Side-chain requirements for a nanobody against a Cytophagales DUF4878 protein

The site on this DUF4878 domain-containing protein from Cytophagales poses a mixed chemical problem. Nonpolar and aromatic side chains lie among arginines and a lysine, so a binder must cover hydrophobic surface while accommodating nearby positive charge. The binder is a 112-residue nanobody (VHH). All structures, and all judgments of whether a change helps, harms or preserves binding, are computed rather than measured.

Target sequence: MQKLNYKINLLVLALWAMVSACQGQKTKYPNTKEGVMQMAQALGEVSPSDIKKMAPTMEDCKAIMKNEEDAKKLHEYSEKGYERLTKMSESPIRGREGQTEILVNQLTVGGENMAEELKEFSGGYKKAVEKMKAGIVMYEFNFVEPGETRGRRFDGLMNVNNKWVLVPKFWRAFRN

Starting nanobody: EVQLVESGGGLVQAGGSLRLSCVASGIKISLSEMAWYRQPPGNERDWVATIDIFDIDYADSVKGRFTVSRDNAKNTLYLQMNSLEPEDTATYYCWDKDDEIWGQGTLVTVSS

Modelled complex:
Amino acid sequence: MQKLNYKINLLVLALWAMVSACQGQKTKYPNTKEGVMQMAQALGEVSPSDIKKMAPTMEDCKAIMKNEEDAKKLHEYSEKGYERLTKMSESPIRGREGQTEILVNQLTVGGENMAEELKEFSGGYKKAVEKMKAGIVMYEFNFVEPGETRGRRFDGLMNVNNKWVLVPKFWRAFRN
Amino acid sequence: EVQLVESGGGLVQAGGSLRLSCVASGIKISLSEMAWYRQPPGNERDWVATIDIFDIDYADSVKGRFTVSRDNAKNTLYLQMNSLEPEDTATYYCWDKDDEIWGQGTLVTVSS
Repeated sequence: MQKLNYKINLLVLALWAMVSACQGQKTKYPNTKEGVMQMAQALGEVSPSDIKKMAPTMEDCKAIMKNEEDAKKLHEYSEKGYERLTKMSESPIRGREGQTEILVNQLTVGGENMAEELKEFSGGYKKAVEKMKAGIVMYEFNFVEPGETRGRRFDGLMNVNNKWVLVPKFWRAFRN
Repeated sequence: EVQLVESGGGLVQAGGSLRLSCVASGIKISLSEMAWYRQPPGNERDWVATIDIFDIDYADSVKGRFTVSRDNAKNTLYLQMNSLEPEDTATYYCWDKDDEIWGQGTLVTVSS
């Protein structure tokens, strides 16, 4: 009895640890520049089908955009982009040879520093942020050669609905 | 060394179609932002289309008539040109944004 209950308690603890590890894996990368840097290092090594797991659902797009029409535009743009991405033989989210360092910038929509933060982002985001919910933190990251500040740039990375979503250059969803 | 070689140009009647090819070496075209430009006789190069990882974009003058695609296995970028008009007459260039490398161009002539 006592040994059986002990083994049952160990199994419950192991299951709890496994659930915590899965939950920790879902939030493996904290919503910070440091977490994004660690994630960007990993994204070049996963398959394109694994990258597709970062595609926002319509509910994710609703969590990003102020209104449903713009959420639909974002979702449709993302669907087309991920259709192209999943036909690739390897992850495109990586640096070119020699680009071994990662630089990260962030922007908080509606934050006190948004105007200054926008200077690090493509000009198209100036209009896109007007359509987004306040409080969303958006990241861009660059793979650069050591000591450089320009390289292969990716943007449109956000944590919403307890999930990392990636829609590069999504300001294009609202152009023309 | 990065090299881009265009082909598929030629003489075509108005309303016709052509497919241009751009074969790349020294880069993986699937990982690059690539573009098509054209230079009409005696004029500057005009942007035609861009393809990157996530998006394809076209100049207004060619939307609905031109289609960019790529074949990663052949490391080749394509420009399918339909409903050609005399104003489409130009030398067409493939461009690699990341390396800032141009191809040598292929001439398209559209007759009335």

Numbering is sequential along each chain and follows no antibody scheme. Target residues are identified as such, and all others belong to the binder. Initially, I53 and F54 in CDR2 meet the target's hydrophobic surface, while acidic residues from all three CDRs pair with its basic groups. Each candidate is made from, and compared with, the best design so far, called the working design.

Candidate 1. Carrying K28->L + L31->F + D52->I, the binder is predicted to attach less firmly. The mutations remove the salt bridges from K28 (CDR1) to target E90 and from D52 (CDR2) to target K169 and R172, and enlarge the side chain beside target P92. Lost charge pairing is a plausible cause, but the variant cannot be placed reliably on the target.

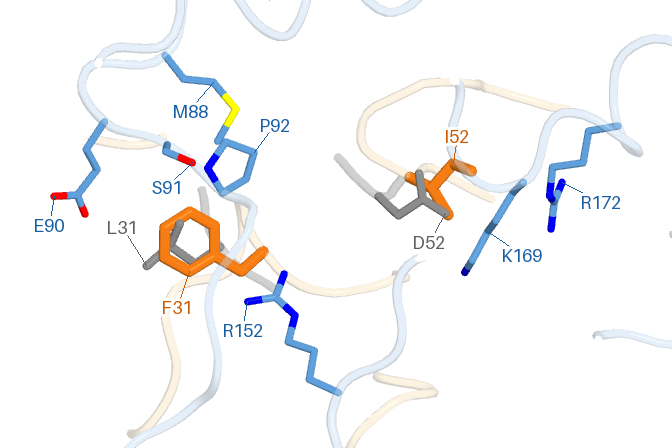
L31->F and D52->I near target E90, P92, R152, K169 and R172, with old side chains gray, new ones orange and target residues blue. Here and below, any dashes link polar atoms that lie close in one sampled model; the text follows the consensus of the predictions, so the two can differ.

Candidate 2. The I27->W + S32->E variant is predicted to bind about as strongly as the working design. In CDR1, S32 only grazes target R96, whereas E32 forms salt bridges with target R96 and R152. W27 finds no lasting partner. K28 loses its salt bridge, and L31 trades its backbone hydrogen bond to target R152 for packing, so gains and losses may cancel.

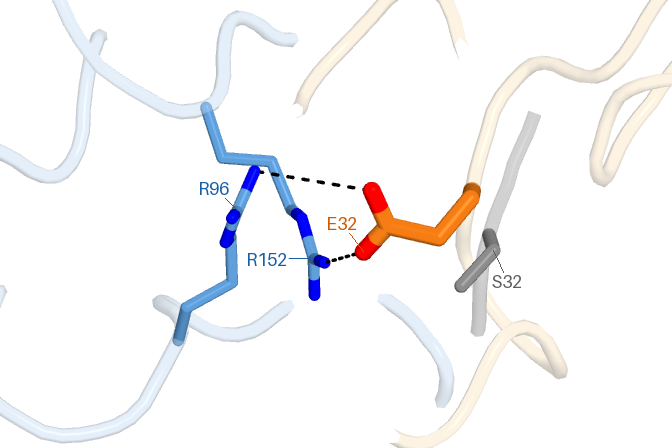
S32->E with target R96 and R152.

Candidate 3. L31->Y + F54->Q greatly weakens predicted affinity. The F54 ring normally lies against target Y77, S78, G81, Y82, V167 and P168, and a flexible, polar glutamine is probably a poor substitute there. No dependable complex emerges, however, and the bulkier Y31 beside target P92 may share responsibility.

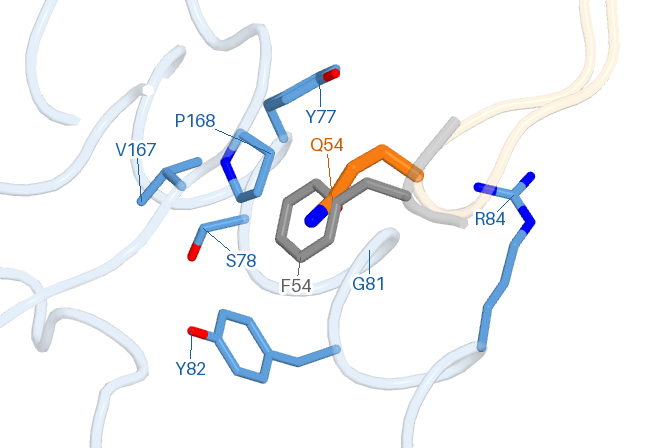
F54->Q amid target Y77, S78, G81, Y82, R84, V167 and P168.

Candidate 4. I29->V + I53->F is computed to be strongly affinity-enhancing. I53 touches target P92 and F154, and F53 keeps both while reaching target L85, M88 and P168. The broad ring appears to fill this nonpolar patch more completely. Position 29 in CDR1 makes no consistent contact before or after, so F53 is the likelier source of the gain, although it is not tested alone. Both mutations enter the working design.

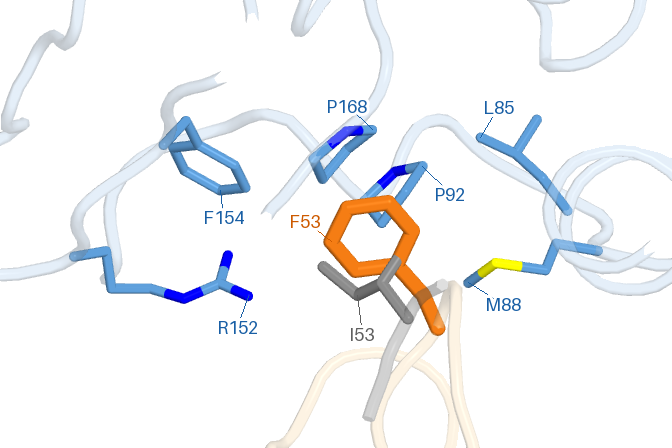
I53->F with target L85, M88, P92, R152, F154 and P168.

Candidate 5. For F54->Y + D55->M + D57->K, the predicted verdict is a large loss. In CDR2, methionine removes the D55 salt bridges to target R172 and R175, lysine brings positive charge near target R175, and tyrosine adds a hydroxyl to a well-packed ring. Any of these could contribute, and the modelled complex is too uncertain to distinguish them.

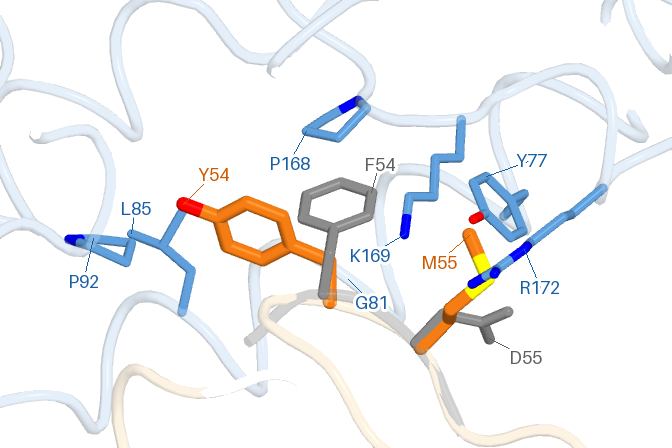
F54->Y and D55->M, laid onto the earlier design's pose, near target Y77, G81, P168, K169 and R172.

Candidate 6. With D55->N + D99->A, the expectation is essentially unchanged binding. N55 rests against target R172 but gives up the aspartate's salt bridges and its contact with target Y77. In CDR3, A99 loses the salt bridge to target R96. These charge pairs seem dispensable, perhaps because D52 and D98 remain to serve the same regions. Neither mutation is kept.

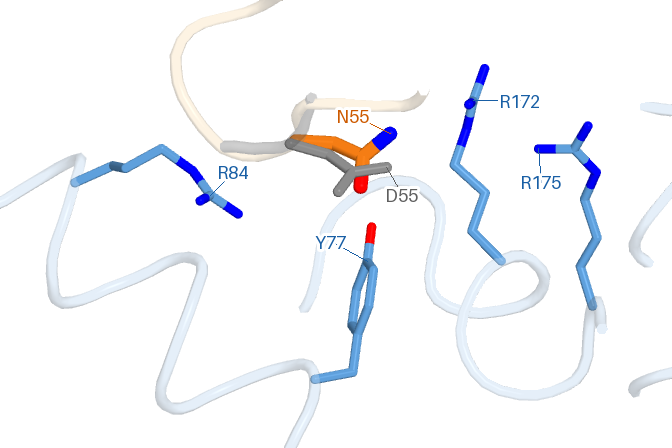
D55->N with target Y77, R84, R172 and R175.

Candidate 7. Carrying L31->I + F53->P + D57->T, the binder is predicted to hold the target less firmly. P53 retains target M88 and P92 but loses L85, F154 and P168, and neighboring F54 slips away from target Y77 and V167. I31 keeps the backbone hydrogen bond to target R152, and T57 leans on target R172. Reduced hydrophobic coverage probably outweighs these contacts, and K28 now also sits near the like-charged target R94.

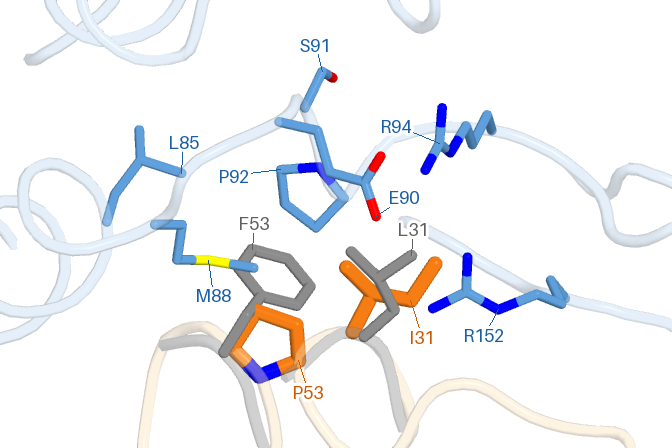
F53->P and L31->I with target L85, M88, E90, P92, R94 and R152.

Candidate 8. The K28->T + F53->L + K97->Y variant is predicted to bind far less strongly, and its position on the target is unresolved. Replacing K97 in CDR3 removes a positive charge near target K169, which should in principle help. Losing both the F53 ring and the K28 salt bridge to target E90 may overwhelm any such benefit.

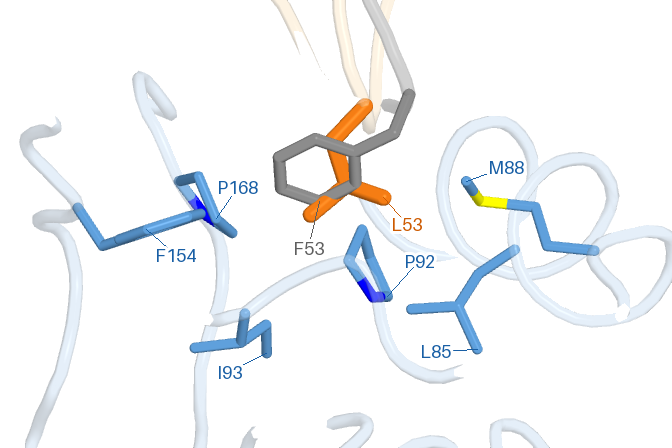
F53->L with target L85, M88, P92, I93, F154 and P168.

Candidate 9. K28->Y + L31->N + F54->V sharply lowers predicted affinity, leaving no trustworthy binding geometry. Valine is hydrophobic but probably too short to span the surface that F54 covers, from target Y77 to P168. The variant also forfeits the K28 salt bridge and puts a polar amide beside target P92, so the cause cannot be narrowed to one position.

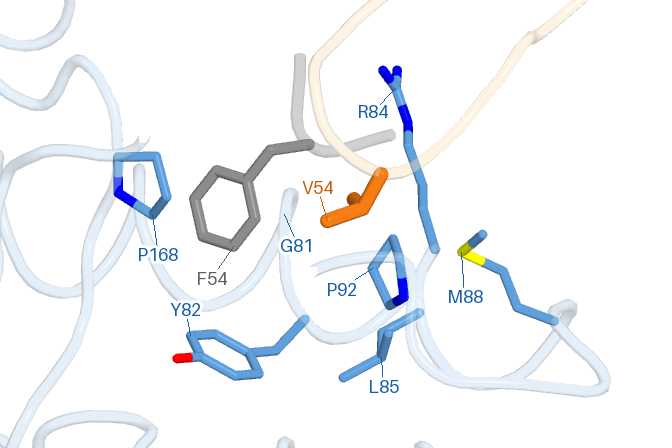
F54->V with target G81, Y82, R84, L85 and P168.

Candidate 10. D52->N + D55->N is computed to be strongly affinity-reducing, with no well-defined complex. Asparagine nearly preserves aspartate's shape, which points to charge as the cause. Together the mutations remove the CDR2 salt bridges to target K169, R172 and R175. Candidate 6 tolerates N55 with D52 present, suggesting that this basic cluster needs an acid at one of these positions at least.

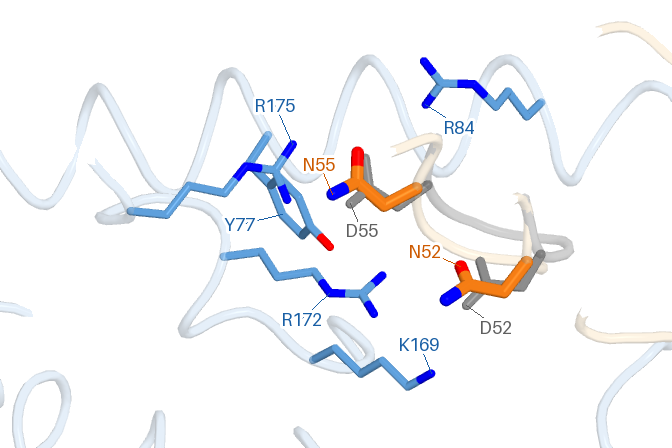
D55->N and D52->N, laid onto the earlier design's pose, near target Y77, K169, R172 and R175.

Candidate 11. For V29->L + F53->I, the predicted verdict is a loss. Isoleucine again reaches only target P92 and F154, giving up L85, M88 and P168, while L29 stays out of regular contact. New packing of I27, L31 and D55 against target R96, R94 and R172, respectively, does not appear to compensate. This supports the inference that the ring drives the gain in candidate 4.

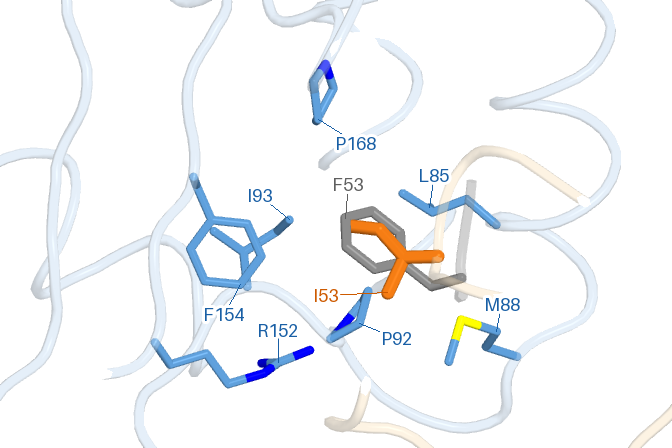
F53->I with target L85, M88, P92, F154 and P168.

Candidate 12. With F53->Y + F54->W + I56->E, little change in binding is expected. Y53 preserves the F53 contacts. W54 loses target S78 but reaches L85 and K169, and hydrogen-bonds to target Y77 and the P168 backbone. E56, also in CDR2, replaces packing against target R84 with a salt bridge. The site evidently accommodates larger aromatics, though the added polar bonds may only repay the cost of displacing water. The working design stands.

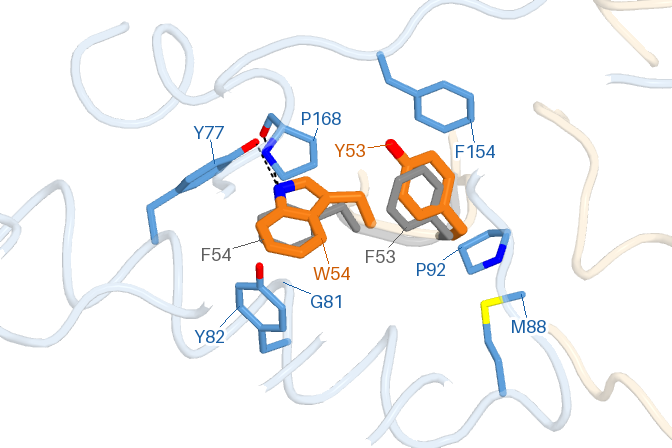
F54->W and F53->Y with target Y77, G81, Y82, M88, P92, F154 and P168.

Candidate 13. Carrying M34->L + D52->N + E100->R, the binder is predicted to attach with about equal firmness. N52 only brushes target K169 and R172, where aspartate forms salt bridges, but D55 remains and may cover the loss. R100 in CDR3 approaches the like-charged target R150, and D98 stops packing against target R96. Position 34 in CDR1 has no stable target contact in either form.

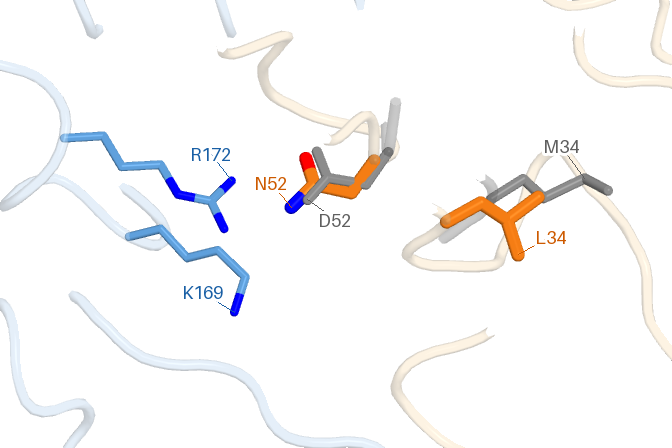
D52->N and M34->L, with target K169 and R172.

Candidate 14. The V29->I + D52->N + F53->P variant is predicted to bind much less strongly and has no reliable docked structure. Proline shrinks the hydrophobic contact, as in candidate 7, while asparagine removes the charge pairing with target K169 and R172. Losing D52 may be harder to absorb once the adjacent ring is gone.

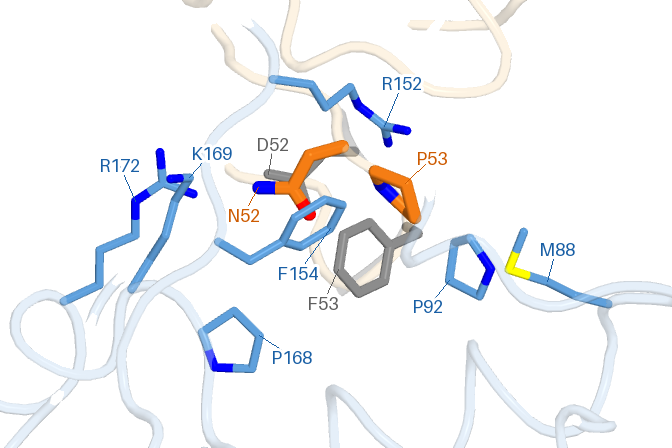
F53->P and D52->N with target M88, P92, F154, P168, K169 and R172.

Candidate 15. D52->N + E100->R leaves predicted affinity about as it is. N52 again makes only marginal contact with target K169 and R172, and R100 lies against target R150 despite their shared charge. This is candidate 13 without M34->L, so that mutation seems to matter little in this background.

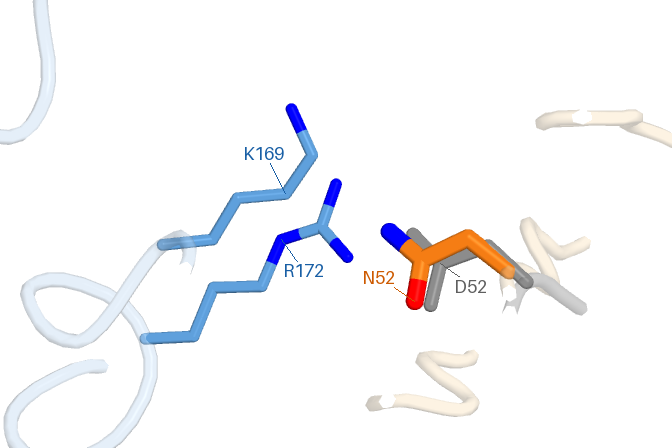
D52->N with target K169 and R172.

Candidate 16. V29->I + F53->L is computed to be strongly affinity-reducing, and the binding geometry becomes uncertain. Position 29 merely returns to its starting residue, so suspicion falls on leucine, which lacks the flat ring that spans target L85, M88, P92, F154 and P168. The contacts do not explain why leucine fares worse here than isoleucine does in candidate 11.

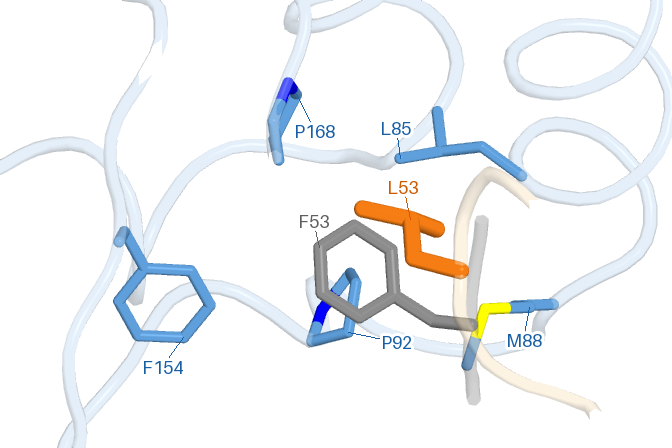
F53->L with target L85, M88, P92, F154 and P168.

Candidate 17. For M34->L + D99->A + E100->R, the predicted verdict is a gain. A99 gives up its salt bridge to target R96, but the binder's D96 forms one instead, and D98 now packs against target R152. R100 lies along target R150, possibly stacking as arginines can despite repulsion, while L34 stays off the interface. Rearranged CDR3 contacts may explain the gain, but each mutation also appears in a neutral candidate, and none can be credited alone. All three enter the working design.

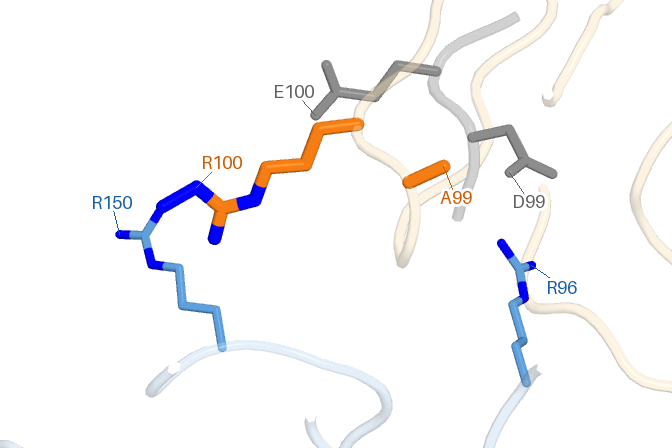
E100->R and D99->A with target R96 and R150.

Candidate 18. With D52->Y + D55->F + D98->K, the expectation is much worse binding. Bulky rings replace the acids that pair with target K169 and R172, also removing the D55 hydrogen bond to target Y77. Lysine reverses the charge facing target R96 and R152. No credible complex is obtained, consistent with lost charge complementarity in both CDR2 and CDR3.

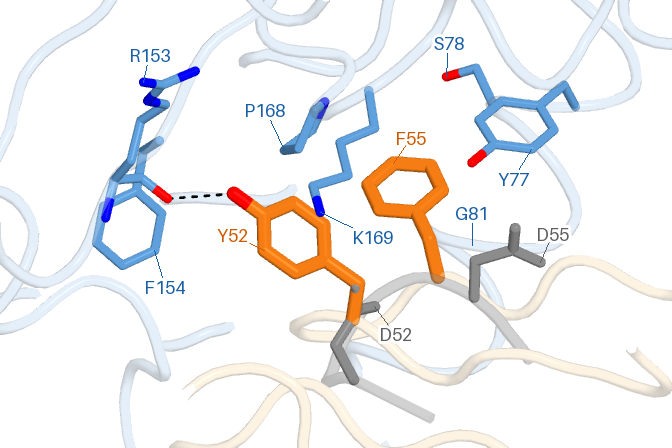
D55->F and D52->Y near target Y77, S78, G81, F154, P168 and K169.

The best design overall is candidate 17, which differs from the start by I29->V + M34->L + I53->F + D99->A + E100->R. It is predicted to bind far better than the starting nanobody, and its modelled interface is moderately confident.

Final nanobody: EVQLVESGGGLVQAGGSLRLSCVASGIKVSLSELAWYRQPPGNERDWVATIDFFDIDYADSVKGRFTVSRDNAKNTLYLQMNSLEPEDTATYYCWDKDARIWGQGTLVTVSS

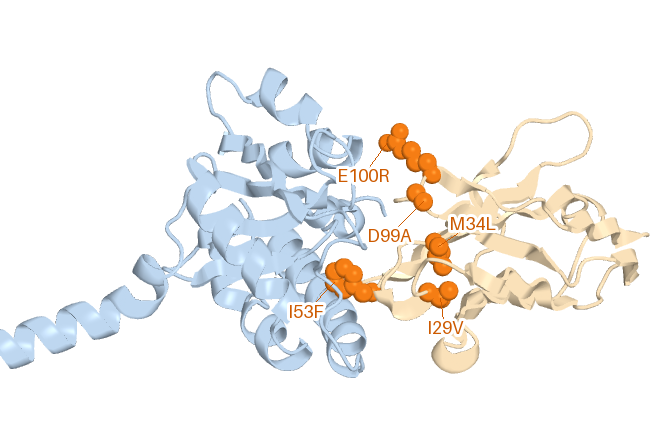
The final complex, with the target pale blue, the binder pale orange and the side chains that differ from the start as orange spheres.

The predictions favor adjacent aromatic residues at the center of CDR2. Position 53 covers target L85, M88, P92, F154 and P168, and position 54 lies against target Y77, G81, Y82 and V167. Phenylalanine suits both, and Y53 with W54 is tolerated alongside E56. Every candidate that replaces either ring with a nonaromatic residue fares worse.

Around this core, the predictions favor acids: D52, D55 and D57 for target K169, R172 and R175, and D96 and D98 for target R96 and R152. Position 99 need not be acidic, and arginine is accepted at 100. In CDR1, the favored design retains K28 against target E90, L31 against target P92 and E33 against target K169, although none is tested alone. The changes to avoid are removing either aromatic ring, neutralizing D52 and D55 together and, less certainly, placing lysine at 57 or 98 opposite the target's arginines.